Engineer: How does a nanobody grip a site where greasy leucine and methionine side chains lie among serines, exposed backbone and charges? The target is a phage tail assembly protein.

Target sequence: METITLTKAITVKGKEVDKIELDFNSVTGQDMINAETEARAAGDQSPSVLLSMKYQAALAAKIIGISYDDVIGLPGEDFKKIVLPVANFLLS

Starting nanobody: EVQLVESGGGLVQPGRSLTLSCAASGFAISDYNVGWYRQAPGKQRELVAAIILDEPLYADSVKGRFTISRDNAKNSIYLQMNSLRPEDTALYYCAADYKDTGRGYWGQGTQVTVSS

Modelled complex:
């Protein structure tokens, strides 16, 4: 589990939070397949999802419990803090 | 025209080093996520090294042996491969992914063979 401190609080399941916990132990293969589908629908054309920030954002959204649009709408600094751990998980 | 061209592959003995280069044209590599993939015969293509949002990341199988780098002035991506093993034998591809569109580009590949 990795804890990310946001520069701007967001709403997660009705609660305003400034810390996000990324629990990679909870990720299933179905989550990854669903994230690929959502990234493709958002315009991702990459033949490999591992470099795709759209895929990384979609998987992060599922882990956090917020929408894809909420993730891509984050301030750039916060977006970076979220997608890089996801990319690292996918490489490990 | 967008193009990625890999070079620097070859036949080397175990324990030796190689540097792969990837020259990009038609776009500026500085704004993109970039990576090196490899594909061994009969296996799926795998990402071995990437620069994502300026952070270098590596697959566990190559950590400590491979180093990815980018030279924005030369519009090129490099992979320094040290302590090569027979298991590193593969066709190596560079790739770039547009941040904004999710469009990915691949090179043709350069063969690396590690063998006595």
């Amino acid at each position: 589990m990795e804890t990310i401190t946001l520069t701007k609080a967001i709403t997660v399941k009705g609660k305003e939070v400034d810390k996000i916990e990324l629990d990679f132990n909870s990720v299933t293969g179905q989550d990854m397949i669903n994230a690929e589908t959502e990234a493709r629908a958002a315009g991702d054309q990459s033949p490999s999802v591992l470099l795709s920030m759209k895929y990384q954002a979609a998987l992060a959204a599922k882990i956090i419990g917020i929408s894809y649009d909420d993730v891509i709408g984050l301030p750039g600094e916060d977006f970076k803090k979220i997608v890089l751990p996801v990319a690292n998980f996918l490489l490990s | 025209e967008v193009q990625l061209v890999e070079s620097g592959g070859g036949l080397v003995q175990p324990g030796r080093s190689l540097t792969l280069s990837c020259a990009a044209s038609g776009f500026a590599i500085s704004d993109y996520n970039v990576g090196w993939y490899r594909q061994a015969p009969g296996k799926q293509r795998e990402l071995v090294a990437a620069i994502i949002l300026d952070e270098p990341l590596y697959a566990d199988s190559v950590k400590g042996r491979f180093t990815i780098s980018r030279d924005n002035a030369k519009n090129s991506i490099y992979l320094q491969m040290n302590s090569l093993r027979p298991e590193d034998t593969a066709l190596y591809y560079c790739a770039a992914d547009y941040k904004d569109t999710g469009r990915g580009y691949w090179g043709q590949g350069t063969q690396v063979t590690v063998s006595s």

Analyst: It has to cover the nonpolar surface while finding partners for the polar groups it buries. All structures and binding changes here are computed, not measured. Numbering is sequential along each chain, not an antibody scheme. Edits always apply to the best binder so far, the parent sequence.

Engineer: Binder V34 and D100 graze target L51 and K54 respectively, and G102 makes backbone hydrogen bonds with target Q45 and S46. Do V34->L, D100->R and G102->S strengthen or weaken the complex?

Analyst: They strengthen it in the prediction, so this variant becomes the parent sequence. S102 keeps the bond to target S46 and rests against target D44. Binder N33 loses its bond to target L51, but binder D97 no longer sits near the like-charged D44. That relief may help, though no edit is isolated.

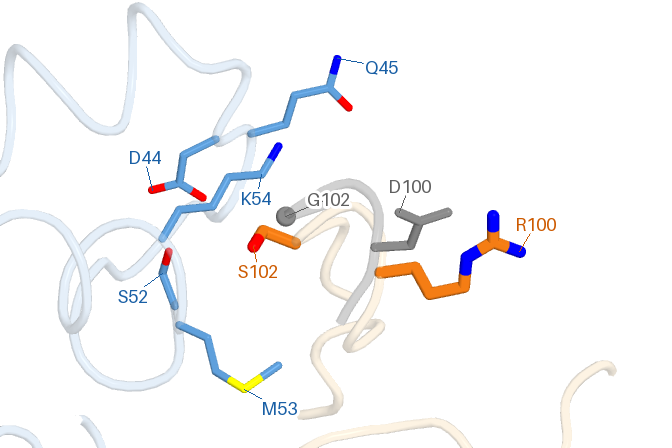
G102->S and D100->R, with old side chains gray, new ones orange, and target D44, Q45, S52, M53 and K54 blue. In every panel, a dashed line is a polar contact in that particular model; the description keeps to bonds found in a majority of the models.

Engineer: L57 lies against target A87, N88 and L91, K99 meets target M53, and T101 skims target G43, Q45 and K54. Do L57->I, K99->R and T101->G compromise binding?

Analyst: Yes, they compromise predicted binding. I57 loses target N88, and binder S102 loses its backbone bond, although binder L53 gains contacts with target F79 and K80. Glycine may loosen CDR3.

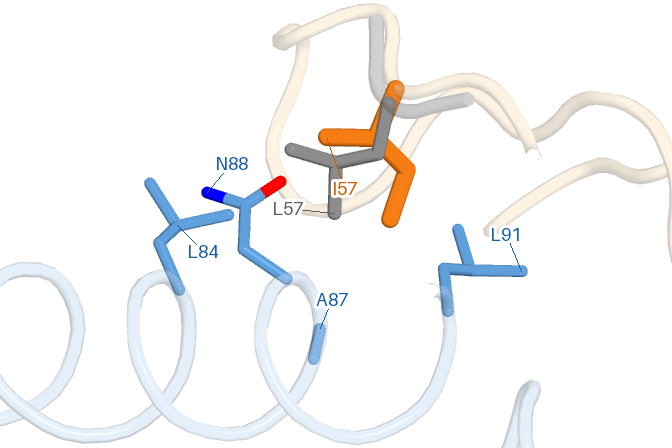
L57->I beside target L84, A87, N88 and L91.

Engineer: N33 brushes target L51 and M53, A59 target L91, and R100 target K54. Do N33->T, A59->V and R100->I do anything to binding at all?

Analyst: Yes, they greatly weaken it in the model, leaving no reliable pose. Such faint original contacts don't explain why.

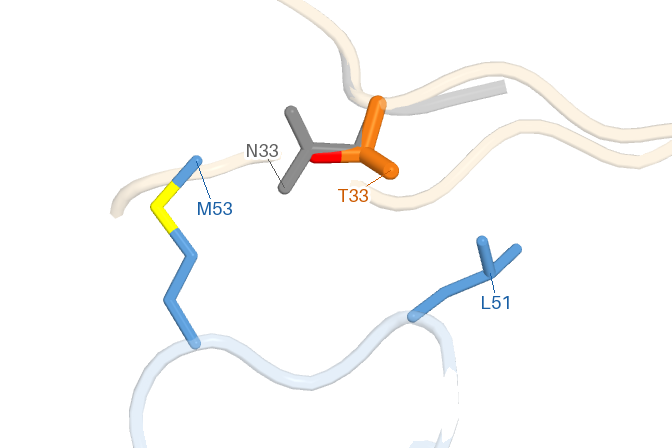
N33->T near target L51 and M53.

Engineer: L57 covers target A87, N88 and L91, while Y58 grazes that L91 and R103 grazes target Q45. Classify the L57->I, Y58->S, R103->Y variant as affinity-enhancing, affinity-reducing or neutral.

Analyst: Predicted to be strongly affinity-reducing. No dependable complex emerges. Losing the ring at binder position 58 might remove support for CDR2.

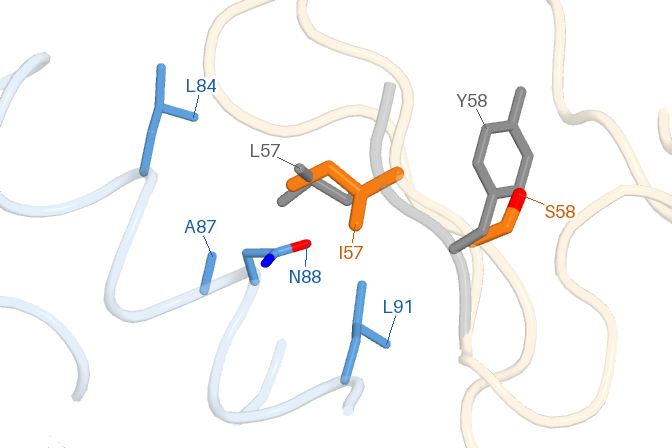
L57->I and Y58->S with target L84, A87, N88 and L91.

Engineer: R100 just reaches target K54, and S102 contacts target D44 and bonds to target S46. What's the effect of R100->S and S102->F?

Analyst: Negative, as modelled. F102 leans on target S46 without the backbone bond. Binder Y37 loses target L51, though binder N33 regains its bond there. The ring may be too bulky for close backbone pairing.

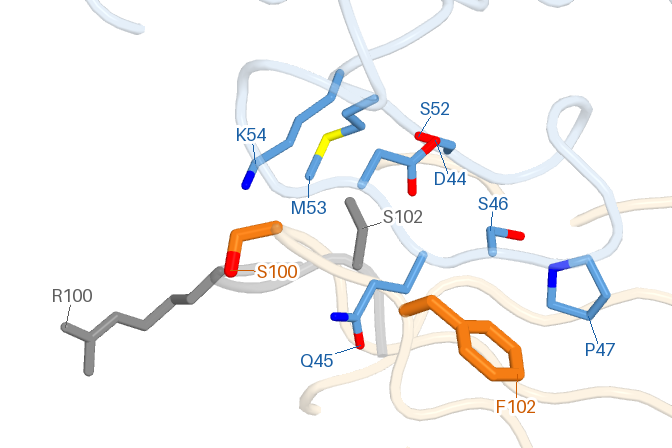
S102->F and R100->S among target D44, S46, S52 and K54.

Engineer: L53 contacts target M53 and K80, D97 bonds to target S46 and meets target L51, and K99 lies on target M53. Are L53->I, D97->T and K99->H a gain or a loss?

Analyst: Seemingly a gain, by prediction, and this becomes the parent sequence. All three keep their packing partners. T97 gives up the bond to target S46 and binder L57 loses target L91, but binder N33 bonds to the backbone of target L51 again. Less charge beside nonpolar side chains plausibly makes burial cheaper.

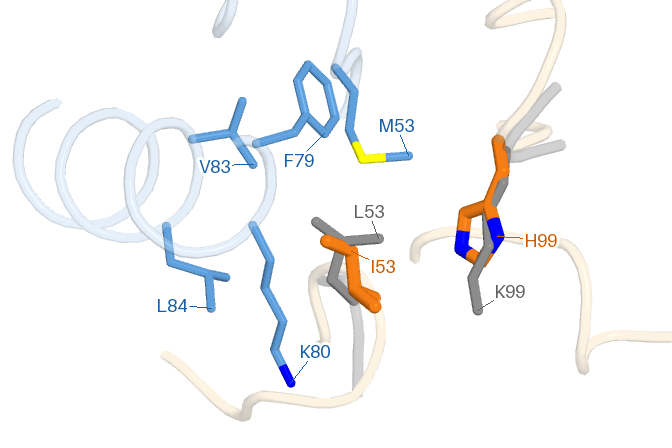
L53->I and K99->H with target M53, F79, K80, V83 and L84.

Engineer: A59 has only glancing contact with target L91, as G104 does with target S46 and P47. Do A59->Y and G104->W strengthen or weaken the complex?

Analyst: They weaken the predicted complex severely, and its geometry is uncertain. Either large ring could crowd a space suited to a tiny residue.

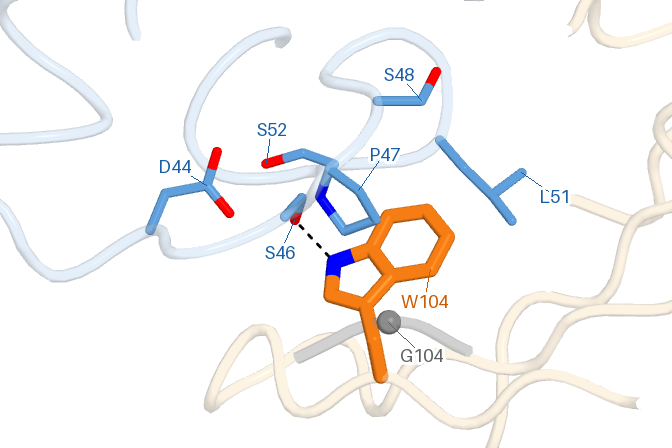
G104->W near target S46, P47, S48 and L51.

Engineer: N33 bonds to the backbone of target L51, Y58 skims target L91, and G104 skims target S46 and P47. Do N33->G, Y58->W and G104->A compromise binding?

Analyst: Yes, heavily, in the prediction, with no trustworthy placement. Glycine cannot supply asparagine's side-chain bond, which may be part of the cost.

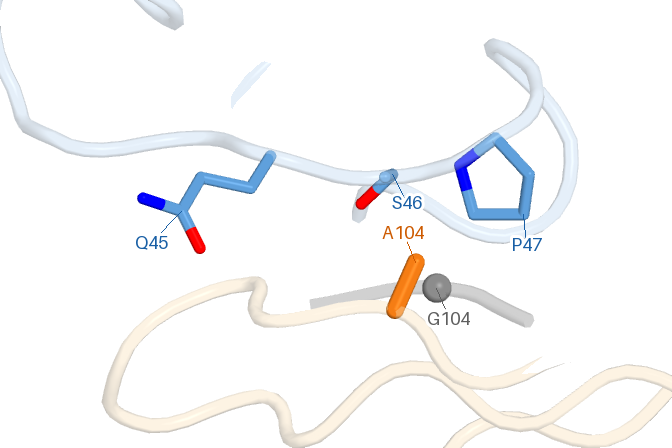
G104->A beside target Q45, S46 and P47.

Engineer: S102 now contacts target D44 and bonds to target S46 and S52, while R103 brushes target Q45. Do S102->F and R103->L do anything to binding?

Analyst: Yes, they sharply weaken computed binding, and the binder finds no settled position. Phenylalanine lacks serine's hydroxyl and probably fits this polar loop poorly.

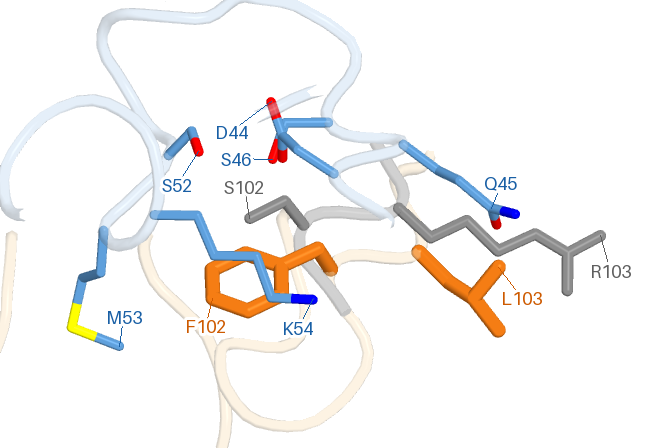
S102->F and R103->L with target D44, Q45, S46 and S52.

Engineer: L57 rests on target A87 and N88, and Y58 grazes target L91. How would you classify the L57->V, Y58->F variant?

Analyst: Strongly affinity-reducing, as predicted. V57 trades target A87 for L91, which F58 still grazes. Binder D60 gains contact with target S92, and binder S102 bonds to target D44. These contacts don't explain so large a drop.

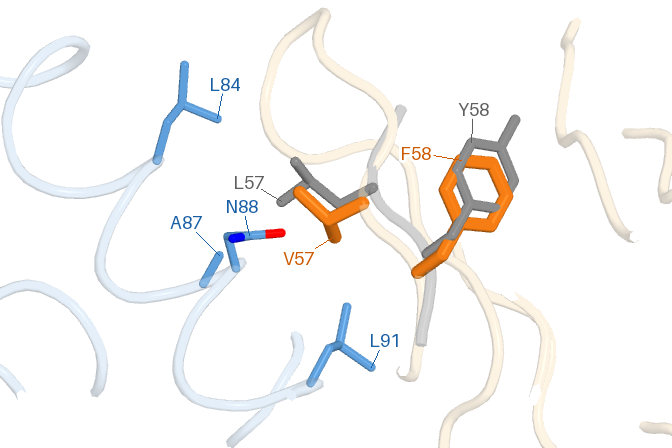
L57->V and Y58->F against target L84, A87, N88 and L91.

Engineer: I53 sits against target M53 and K80, and D54 forms a salt bridge with that lysine. What's the effect of I53->E and D54->E?

Analyst: Very negative in the model, without a credible pose. E53 would put charge beside methionine, and the longer E54 might misalign the salt bridge.

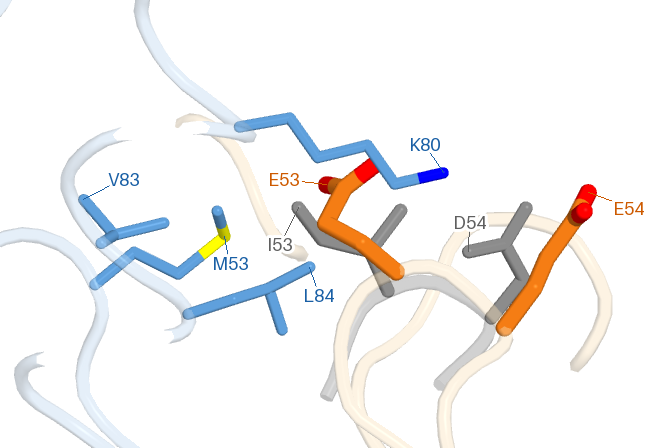
I53->E and D54->E near target M53, K80, V83 and L84.

Engineer: R100 lightly touches target K54, and G104 lightly touches target S46 and P47. Are R100->E and G104->A a gain or a loss?

Analyst: Seemingly a large loss, with no convincing predicted complex. An acid near lysine sounds attractive, but binder position 104 may need glycine's size or backbone freedom. The two effects can't be separated.

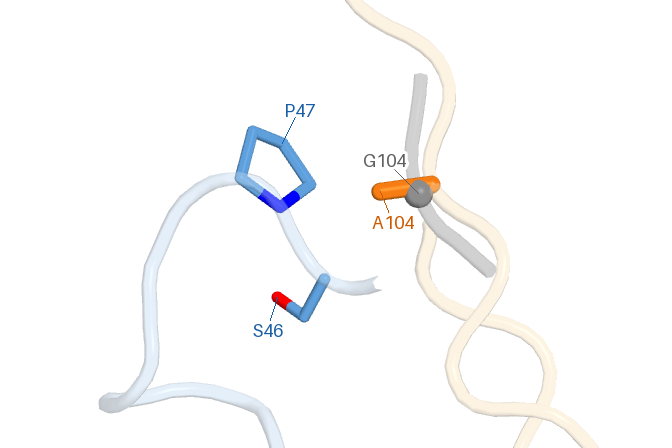
G104->A next to target S46 and P47.

Engineer: H99 lies on target M53, S102 engages target D44, S46 and S52, and R103 skims target Q45. Do H99->L, S102->G and R103->K strengthen or weaken the complex?

Analyst: They weaken it greatly, by prediction. L99 still meets target M53, K103 has no lasting contact, and G102 keeps only the backbone bond. Losing serine's interactions may outweigh the new contacts of binder L57 and D60 with target L91 and S92.

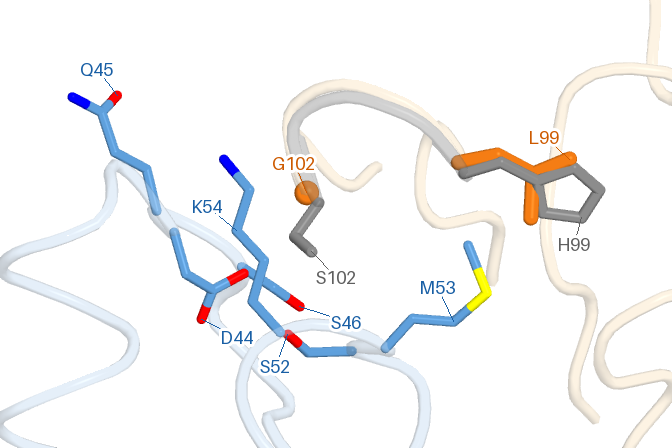
S102->G and H99->L with target D44, S46, S52 and M53.

Engineer: I53 meets target M53 and K80, R100 grazes target K54, and S102 holds target D44, S46 and S52. Do I53->L, R100->S and S102->F compromise binding?

Analyst: Yes, predicted binding falls steeply. L53 adds target L84, S100 has no stable partner, and F102 shifts to target G43 and Q45. The extra packing probably cannot replace serine's hydrogen bonds.

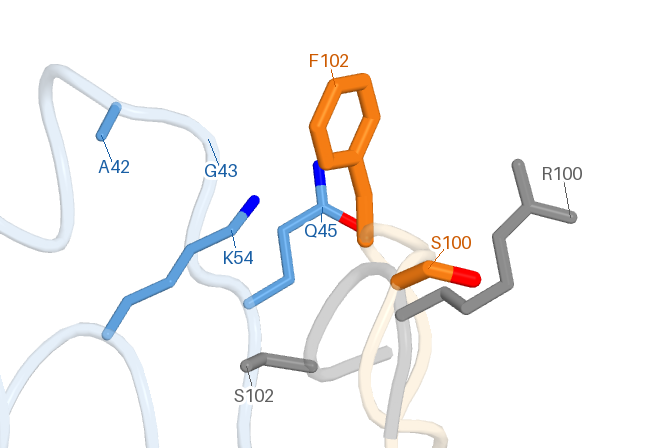
S102->F and R100->S near target A42, G43, Q45 and K54, with the old binder laid onto the new pose.

Engineer: Y98 has no persistent target contact, and R103 only brushes target Q45. Do Y98->H and R103->K do anything at all?

Analyst: Yes, they strengthen predicted binding, and this variant becomes the parent sequence. Neither new residue holds a target contact, so direct contacts don't explain it. An effect on the shape of CDR3 is possible.

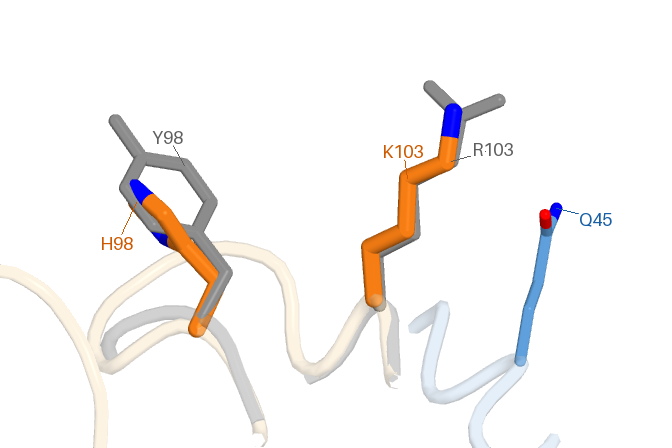
R103->K and Y98->H with target Q45.

Engineer: I53 contacts target M53 and K80, and T97 target L51 and S52. S102 meets target D44 and K54 and bonds to target S46 and S52. Classify the I53->L, T97->D, S102->G variant.

Analyst: Strongly affinity-reducing in the model. L53 keeps its partners, D97 bonds to target S46 but approaches the negative target D44, and G102 retains only its backbone bond. Binder I52 loses target L51 and A87, and binder D54 loses its salt bridge. Repulsion and lost contacts probably both contribute.

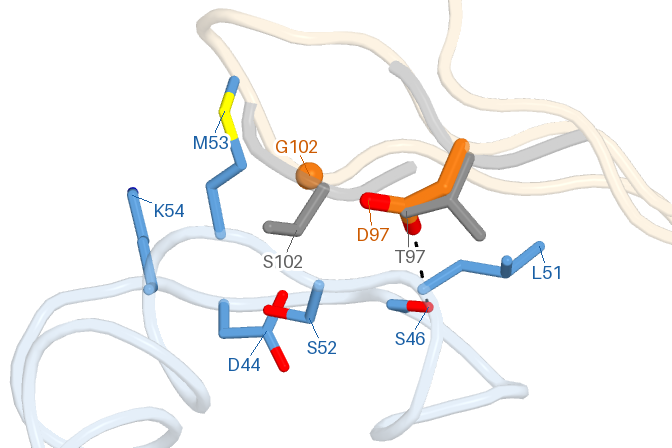
S102->G and T97->D among target D44, S46, L51, S52 and K54.

Engineer: N33 bonds to the backbone of target L51, and A59 just reaches target L91. Are N33->I and A59->Y a gain or a loss?

Analyst: Seemingly a heavy loss, and the predicted arrangement is unreliable. Isoleucine's side chain cannot hydrogen-bond, and tyrosine may crowd its neighbours.

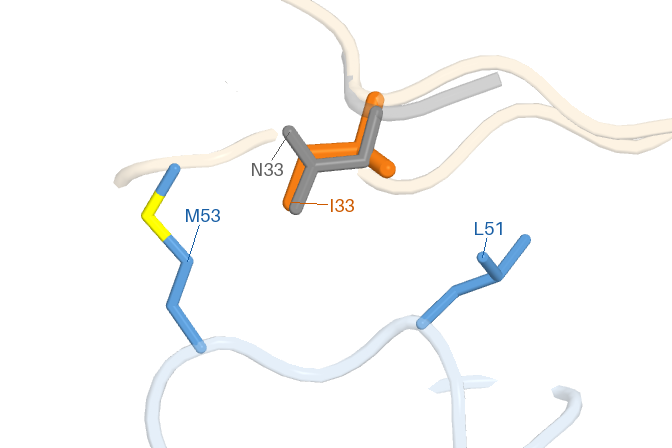
N33->I beside target L51 and M53.

Engineer: L34 grazes target L51, I52 lies against target L51, L84 and A87, and T97 against target L51 and S52. Do L34->W, I52->L and T97->M strengthen or weaken the complex?

Analyst: They are expected to weaken it drastically, and no clear binding mode appears. Added bulk may distort the binder's core or its fit around target L51.

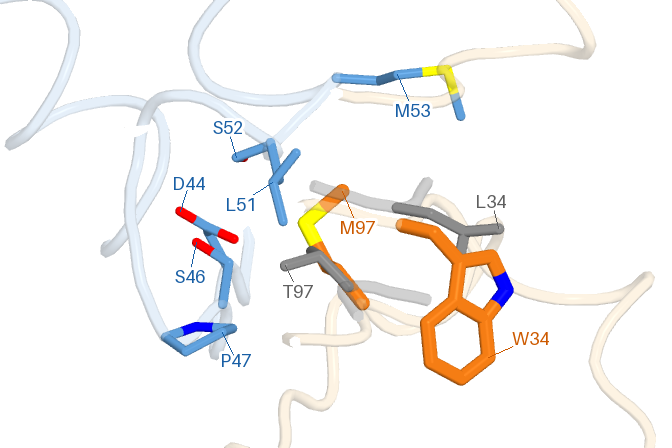
T97->M and L34->W near target D44, S46, L51 and S52.

Engineer: G35 skims target L51, which I52 and T97 both press against. Do G35->K, I52->F and T97->Q compromise binding?

Analyst: Yes, severely, according to the prediction, which offers no firm pose. All three side chains grow, plausibly filling the space that target L51 needs.

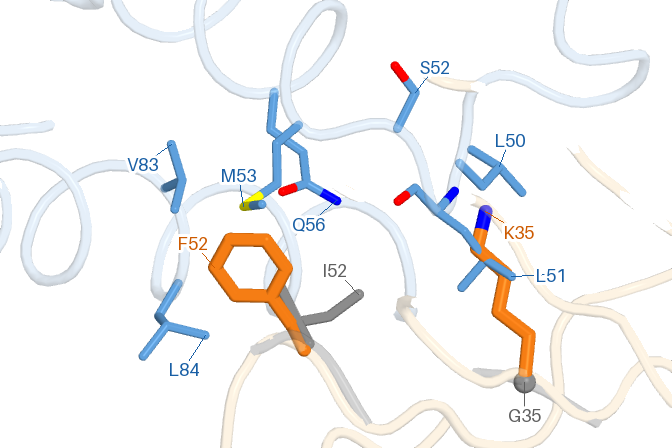
I52->F and G35->K near target L50, L51, M53 and L84, with the variant laid onto the earlier design's pose.

Engineer: Which design is best overall?

Analyst: The one carrying V34->L, L53->I, D97->T, Y98->H, K99->H, D100->R, G102->S and R103->K. It is predicted to bind far better than the start, with a confidently modelled interface.

Final sequence: EVQLVESGGGLVQPGRSLTLSCAASGFAISDYNLGWYRQAPGKQRELVAAIIIDEPLYADSVKGRFTISRDNAKNSIYLQMNSLRPEDTALYYCAATHHRTSKGYWGQGTQVTVSS

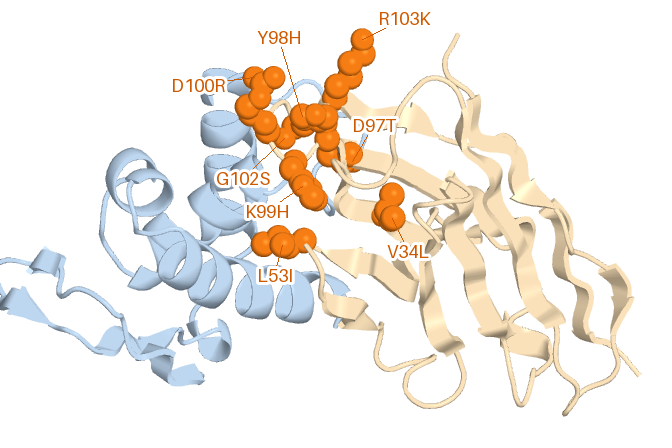
The final complex, with the target pale blue, the binder pale orange and side chains that differ from the start as orange spheres.

Engineer: What does this target want from a binder?

Analyst: The predictions favor a snug, uncharged surround for target L51, built from binder Y37, L47, I52 and T97, with binder N33 bonding to its backbone. Binder I53 and H99 cover target M53, L57 lies on target A87 and N88, and W106 meets target P47 and S48. They also favor well-placed polar partners: aspartate at binder 54 for target K80, and a small hydroxyl-bearing serine at binder 102 for target S46 and S52.

Because the edits come in groups, warnings about single positions are inferences. On the binder, the predictions disfavor acids at 53 and 97, glycine or phenylalanine at 102, beta-branched residues at 57, replacement of N33, and added bulk at 59, at 104 or around target L51.